Side-chain substitutions in a minibinder against uracil DNA glycosylase

The target is uracil DNA glycosylase: MTLIDEIMAAPENKEFTAKNWKPVFFTPETAKIVIIGQAPSKRVQDTGLMWNDASGDRLRQWLGVDRSEFYDSGDFANIPMDFYYPGKGKSGDLPPRKNIAQKWHPQLLETMPKRQLIILVGNYAQRYYLNLPSKVKLTNVVQSFDQYLPEYFPLVHPSPRNNIWLRKNPWFEQDVVPALQELVRQIIA

The starting binder has 67 residues: SDGLSDEERRELRARYKEIFRIYIRLMRRDKERGNPEQFRQRYGVVQEKLTSVLDEDDFRVLEEVVR

Modelled complex:
């Protein structure tokens, strides 16, 4: 029985399975870099292709890779904090469900023995993997990304909605992005 | 425990050397921007976690940055 079958059979996912929705993730055995995202958008749920949007364009720019390297090399895995589109809230998509990553991520990570780096995109990934206190400012977490190496790299979400934050925090593109690109290049070379 | 092949050890060492280079660049930035507390925290991490991968030239660079 595959992990996809087990996820679909799990009681907490029954309503998604009844809709004939598939859990969205991609974990090639060869992966050296694992990207932890938030949750699929509706488009991602419908198409099964993670990061195929403007956020993904920026993410690949920050990683220093093109689409072929990102999707086809087998070097990158994509695992969201929740595998299913969570629905709409007032100002965007609803958050990922709380306990999904805890239940499933360890088993998924074990399928990728060559993994060397886990990139944590956004608030939910960072709080879960880094065990962050609720009061910690995520700007400070990203600014101190070096503290979590070699295992983790915290990254702000690449959404165009973060453009104002990016302009206010020029150190991100000056310090964080070059370090990420250098690590990625060293890992996938 | 240690099940690493020789190739896996070389890759891990290369990654830690790259991490050292990142730390050096960040520590220089901390000096330039007047962030002595962050500088000291990063220097502490280098001393605790990275010295085993440093060669003589790396130590020379570290001493220069700390000076």
């Amino acid at each position: 029985m595959t992990l996809i079958d087990e996820i679909m059979a799990a009681p907490e996912n029954k309503e998604f399975t009844a809709k004939n929705w598939k859990p969205v993730f991609f974990t090639p055995e060869t992966a050296k870099i694992v990207i932890i995202g938030q949750a699929p958008s509706k488009r991602v749920q419908d198409t099964g292709l993670m990061w195929n949007d403007a956020s993904g364009d920026r993410l690949r720019q920050w990683l220093g890779v093109d689409r072929s390297e990102f999707y086809d090399s087998g070097d990158f895995a994509n695992i969201p904090m929740d595998f299913y589109y969570p629905g709409k809230g007032k100002s965007g998509d609803l958050p990922p469900r709380k306990n999904i990553a805890q239940k499933w991520h360890p088993q998924l990570l074990e399928t990728m023995p060559k993994r060397q780096l886990i990139i944590l995109v956004g608030n939910y990934a960072q709080r879960y993997y880094l065990n962050l206190p609720s009061k910690v400012k995520l700007t400070n977490v990203v600014q101190s990304f070096d503290q979590y190496l070699p295992e983790y790299f915290p990254l702000v979400h690449p959404s165009p909605r973060n453009n104002i934050w990016l302009r206010k925090n020029p150190w991100f593109e000056q310090d964080v992005v070059p370090a990420l690109q250098e690590l990625v290049r060293q890992i996938i070379a | 425990s240690d099940g690493l092949s020789d190739e896996e050890r070389r890759e891990l060492r290369a990654r830690y050397k790259e991490i050292f280079r990142i730390y050096i660049r960040l520590m220089r930035r901390d000096k330039e921007r007047g962030n002595p507390e962050q500088f000291r925290q990063r220097y502490g991490v280098v001393q605790e976690k990275l010295t085993s991968v440093l060669d003589e030239d790396d130590f020379r660079v570290l001493e220069e940055v700390v000076r």

The site on the target is mostly helical. F145, A179, L183 and I187 offer nonpolar surface, as do the loop residues L149 and P150. Alongside them lie the acids D146, D175 and E182, and several glutamines. Throughout, residues numbered above 100 belong to the target and the rest to the binder.

Binder helix 1 lays I19, I22 and L26 against the nonpolar surface and meets the acids with R25, R29 and R33, while helix 2 supplies R42. All structures and changes in binding here are computed by scoring predicted interfaces, and none is measured. Each design is made from, and compared with, the parent sequence, meaning the best one so far.

Y23F, in helix 1, scores far below the starting sequence. The tyrosine rests against target D146 and hydrogen-bonds to its backbone. Phenylalanine keeps the ring but lacks the hydroxyl, and the binder can no longer be placed reliably. That bond may matter in this sequence, though there is no trustworthy structure to confirm it.

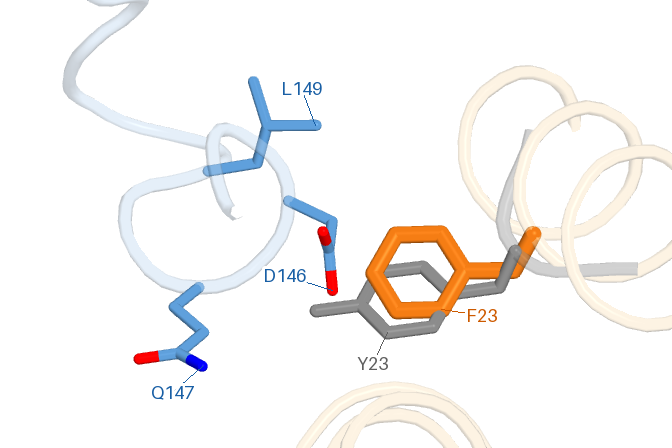
Y23F beside target D146, Q147 and L149, with the old side chain gray, the new one orange and target residues blue. Each close-up shows one of several predicted models, with close polar atoms joined by dashes; the text goes by what most predictions agree on, which may be fewer bonds.

E18K, I19Q and L26R together also score far below the parent sequence. In the parent, E18 lies near target E182, I19 covers L149 and P150, and L26 touches F145 and D146. The variant yields no dependable complex. Making nonpolar contact residues polar is a plausible cause, but the substitutions cannot be judged separately.

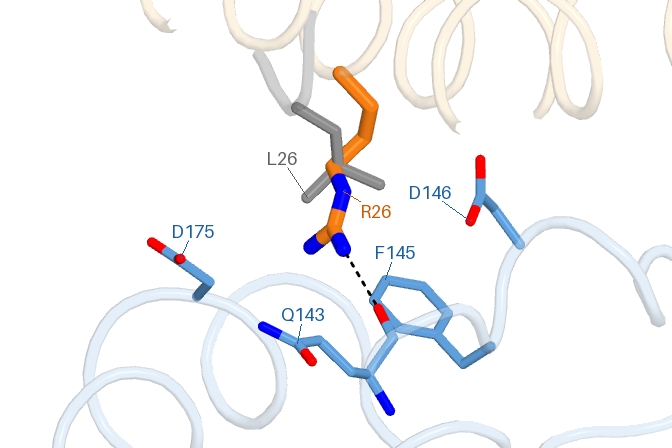
L26R with target Q143, F145, D146 and D175.

Y23H scores above the parent sequence. Histidine still lies against target D146 and hydrogen-bonds to it, so a smaller polar ring appears to suit this acid. Elsewhere, binder V45 and K49 gain contact with Q147 and the backbone of A14 bonds to Q186, although R33 loses its bond to Q174. Y23H is carried forward.

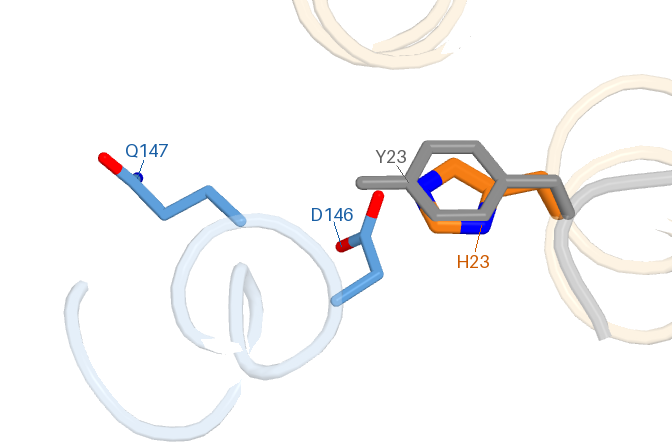
Y23H next to target D146 and Q147.

R25K, in helix 1, is far inferior by the score. Both side chains form a salt bridge with target E182, and elsewhere binder E18 leaves Q186 while R33 regains Q174. Arginine's flat guanidinium group can engage a carboxylate more extensively than lysine's amine, but the contacts themselves do not explain so large a drop.

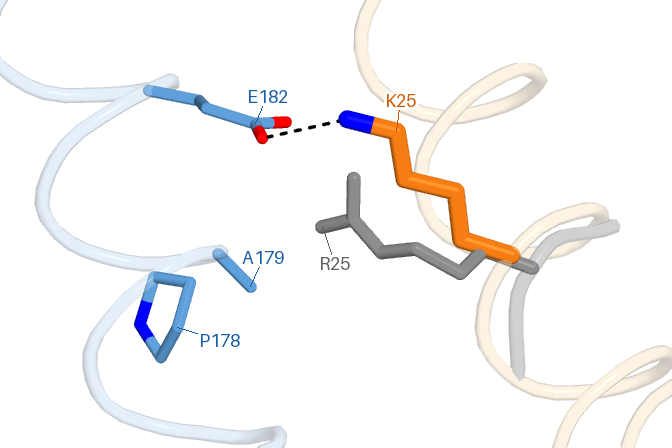
R25K near target P178, A179 and E182.

K49T, in helix 2, scores about level with the parent sequence. Lysine hydrogen-bonds to the target backbone at Q147 and L149, whereas the shorter threonine makes no lasting contact. These bonds seem dispensable, perhaps because an exposed lysine is about as well served by water. The parent keeps K49.

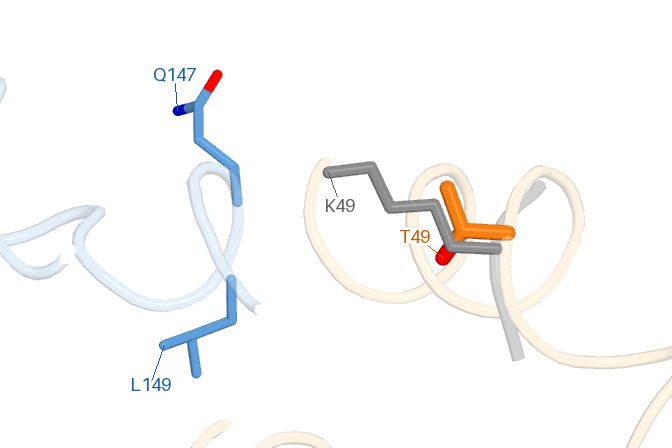
K49T with target Q147 and L149.

Q38L, also in helix 2, is superior by the score. Leucine sits against target Q143 just as glutamine does, while binder Q41 gains a hydrogen bond to S144 and R33 gains one to Q174. Leucine favors helices and is easier to remove from water than an amide, which may help seat this helix. Q38L joins the parent sequence.

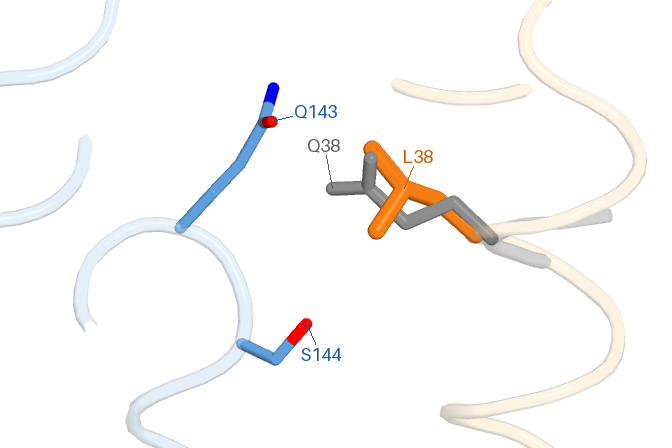
Q38L beside target Q143 and S144.

R15L, in helix 1, scores far below the new parent sequence. Arginine leans on the target loop residue Q116 and hydrogen-bonds to it. A leucine side chain cannot make that bond, but the prediction settles on no reliable arrangement, so the cause remains uncertain.

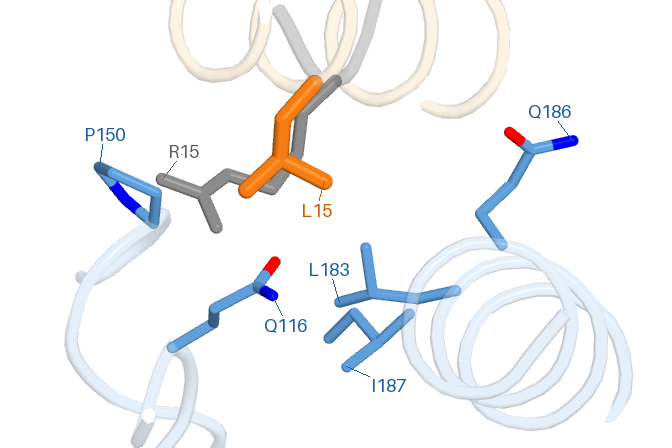
R15L among target Q116, P150, L183, Q186 and I187.

R15L combined with H23L and R29K scores about the same as the parent sequence. L15 trades target Q116 for I187, L23 touches D146 without a hydrogen bond, and K29 keeps the salt bridge to D175 while losing the backbone of Q174. Binder Q41 now bonds to D146, possibly standing in for histidine. The contacts do not show why L15 is tolerated in this company, and none of these substitutions is kept.

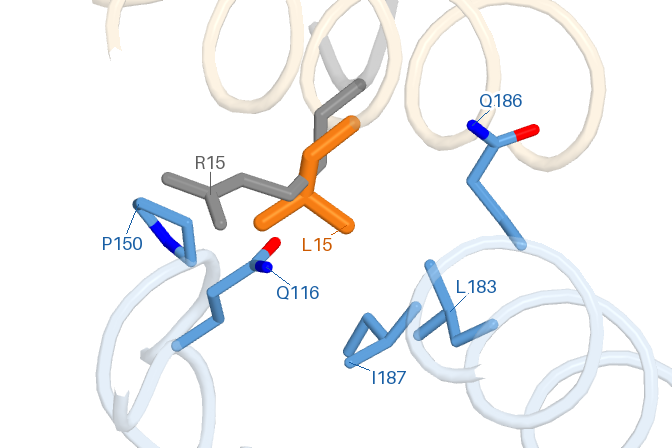
R15L in the combined design, with target Q116, L183 and I187.

With R15F, the score is again essentially unchanged. The bond to target Q116 disappears, and the ring spreads over P150, L183 and I187. Nonpolar contact plausibly makes up for the polar one, since this position can reach both kinds of surface. R15 stays.

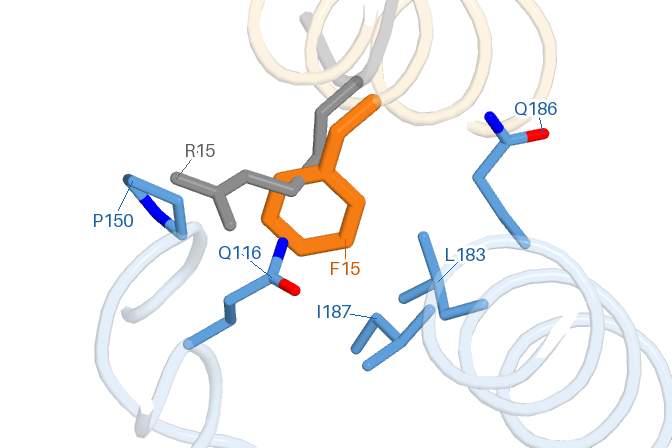
R15F with target Q116, P150, L183 and I187.

L38H, R42E and K49A, all in helix 2, score far below the parent sequence. In the parent, L38 touches target Q143, R42 bonds to the Q143 backbone and pairs with D146, and K49 reaches the backbone of Q147 and L149. No credible complex emerges for the variant. Repulsion between E42 and D146 is a natural suspect, though no design tests it alone.

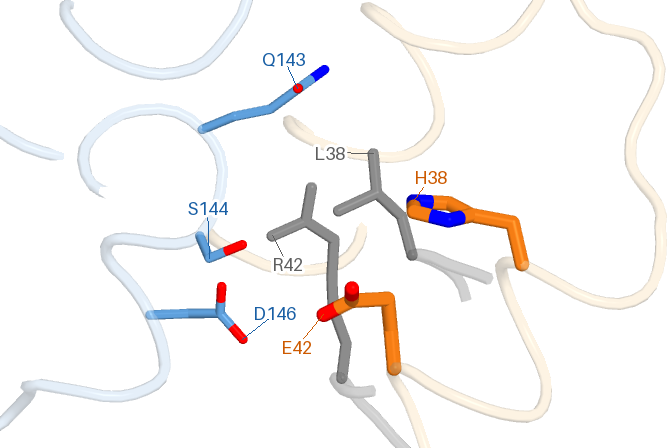
R42E and L38H laid onto the parent's pose, near target Q143, S144 and D146.

V45H, in helix 2, scores on a par with the parent sequence. Valine simply touches target Q147, while histidine adds hydrogen bonds to the backbone of D146, Q147 and L149. Binder K49 loses its own bonds to that stretch, so one donor seems merely to replace another. V45 is retained.

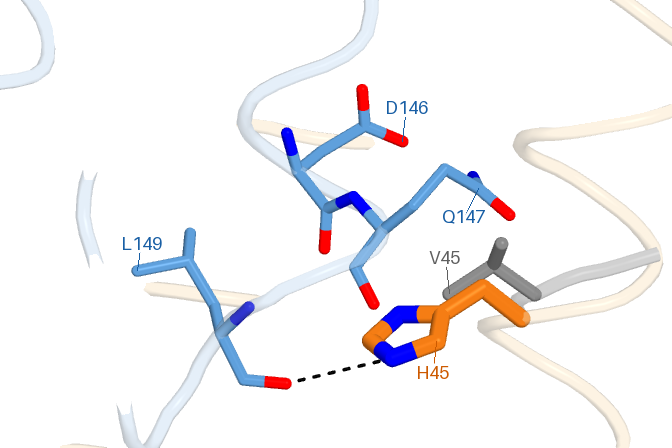
V45H alongside target D146, Q147 and L149.

Y16L, E18V and D57A together score above the parent sequence. In helix 1, L16 keeps the tyrosine's contact with target P150. V18 removes a negative charge close to E182 and rests against both E182 and Q186, and neighboring I19 gains L183. Position 57, in helix 3, has no persistent target contact before or after. Relief of charge repulsion is a reasonable reading, but the credit belongs to the set, and all three are carried forward.

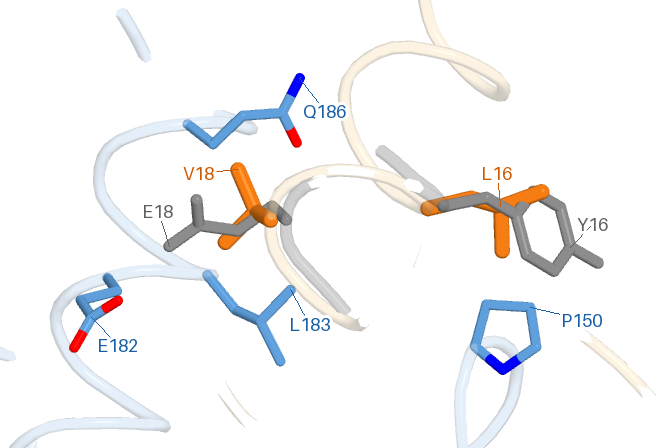
E18V and Y16L with target P150, E182, L183 and Q186.

R29K alone leaves the score about where it is. Lysine reproduces both the salt bridge to target D175 and the hydrogen bond to the backbone of Q174. Unlike position 25, this helix 1 position appears to accept either positive side chain. The parent keeps arginine.

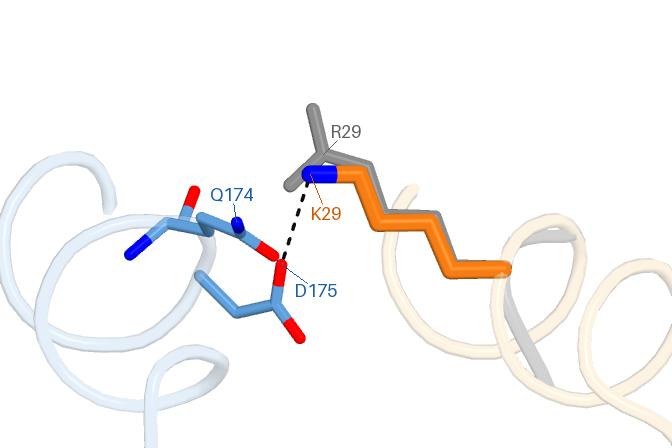
R29K beside target Q174 and D175.

K49Y is inferior by the score. Tyrosine gives up the backbone bonds to target Q147 and L149 and lies against P150, while binder I22 loses L183 and R15 gains it. Threonine sheds the same bonds without penalty, so the bulky ring is the likelier problem, perhaps shifting how the binder sits.

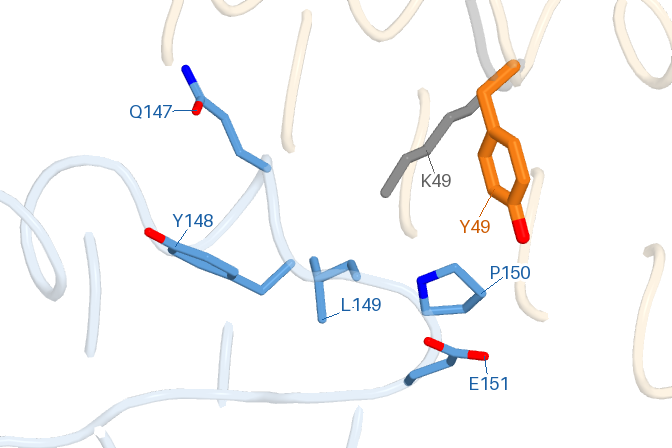
K49Y along the target stretch from Q147 to E151.

R25H, L26V and K49Y score far below the parent sequence. H25 hydrogen-bonds to target D175 in place of the salt bridge with E182. V26 keeps F145 but exchanges D175 for D146, and Y49 finds no stable partner. Binder L16 also loses P150, and I22 loses L183. The drop exceeds that of K49Y alone, which fits a sensitive position 25, although valine, a poorer helix former than leucine, may contribute.

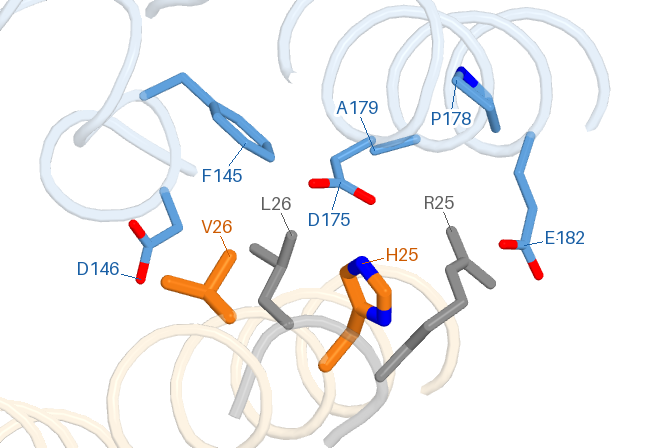
L26V and R25H with target F145, D146, D175 and E182.

R15L, made on the current parent sequence, scores about level with it. Arginine contacts target Q116, Q186 and I187, and leucine retains only I187. The same substitution scores far below an earlier parent, so its effect depends on the surrounding sequence. The changes at 16, 18 and 57 may leave the binder less reliant on Q116. R15 remains.

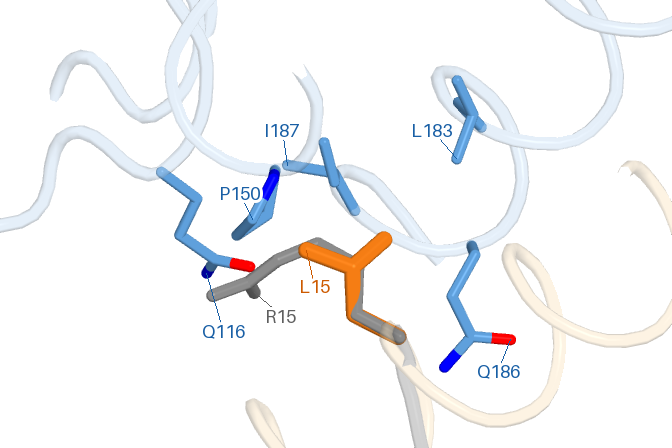
R15L in the later parent, near target Q116, Q186 and I187.

V45K makes no appreciable difference to the score. Lysine keeps valine's contact with target Q147 and adds a bond to its backbone, while binder K49 lets go of Q147 and L149. As with V45H, the two positions appear to compete for the same backbone, and the substitution is not kept.

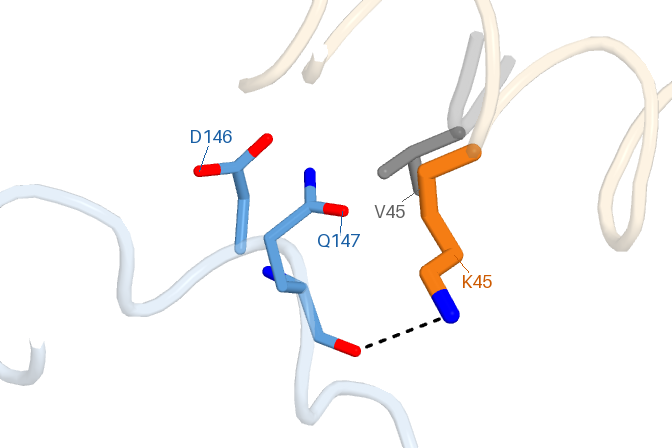
V45K next to target D146 and Q147.

A14K, Q41R and K49Y score below the parent sequence. Position 14 only grazes target Q186 with either side chain. R41 keeps the hydrogen bond to S144, touches Q147 without bonding to it, and adds a salt bridge with D146. Y49 loses lysine's backbone bonds and holds no lasting contact. The outcome resembles that of K49Y alone, so the added salt bridge brings no evident rescue.

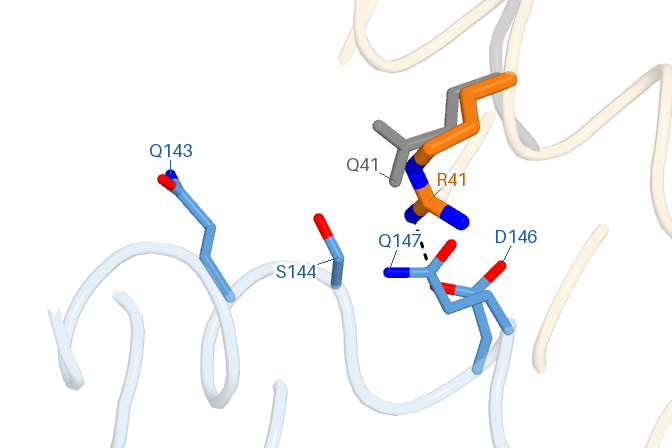
Q41R with target Q143, S144, D146 and Q147.

The best design overall carries Y16L, E18V, Y23H, Q38L and D57A. It scores far above the start, and its interface is predicted with confidence.

Its sequence is: SDGLSDEERRELRARLKVIFRIHIRLMRRDKERGNPELFRQRYGVVQEKLTSVLDEADFRVLEEVVR

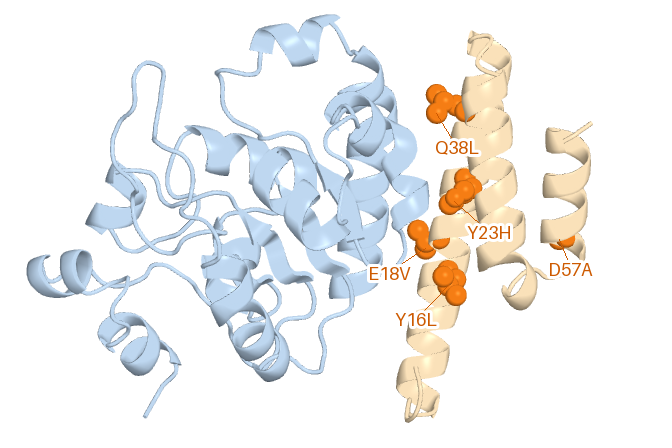
The whole final complex, with the target pale blue, the binder pale orange and side chains that differ from the start as orange spheres.

The predictions favor a binder whose first helix presents nonpolar side chains at 16, 19, 22 and 26 to target F145, L149, P150, A179 and L183. Around that patch they favor positive charges facing the acids: arginine specifically at 25 for E182, arginine or lysine at 29 for D175, and, with less direct support, R33 for D175 and R42 for D146. Histidine is the preferred ring at 23, and leucine is preferred to glutamine at 38. An uncharged residue at 18 is favored as part of a combination, while 45 is permissive and 15 accepts nonpolar residues in some sequences.

The predictions disfavor phenylalanine at 23, lysine at 25 and tyrosine at 49. On the evidence of combined substitutions, they also argue against polar residues at 19 and 26, and against acids facing target D146 or E182.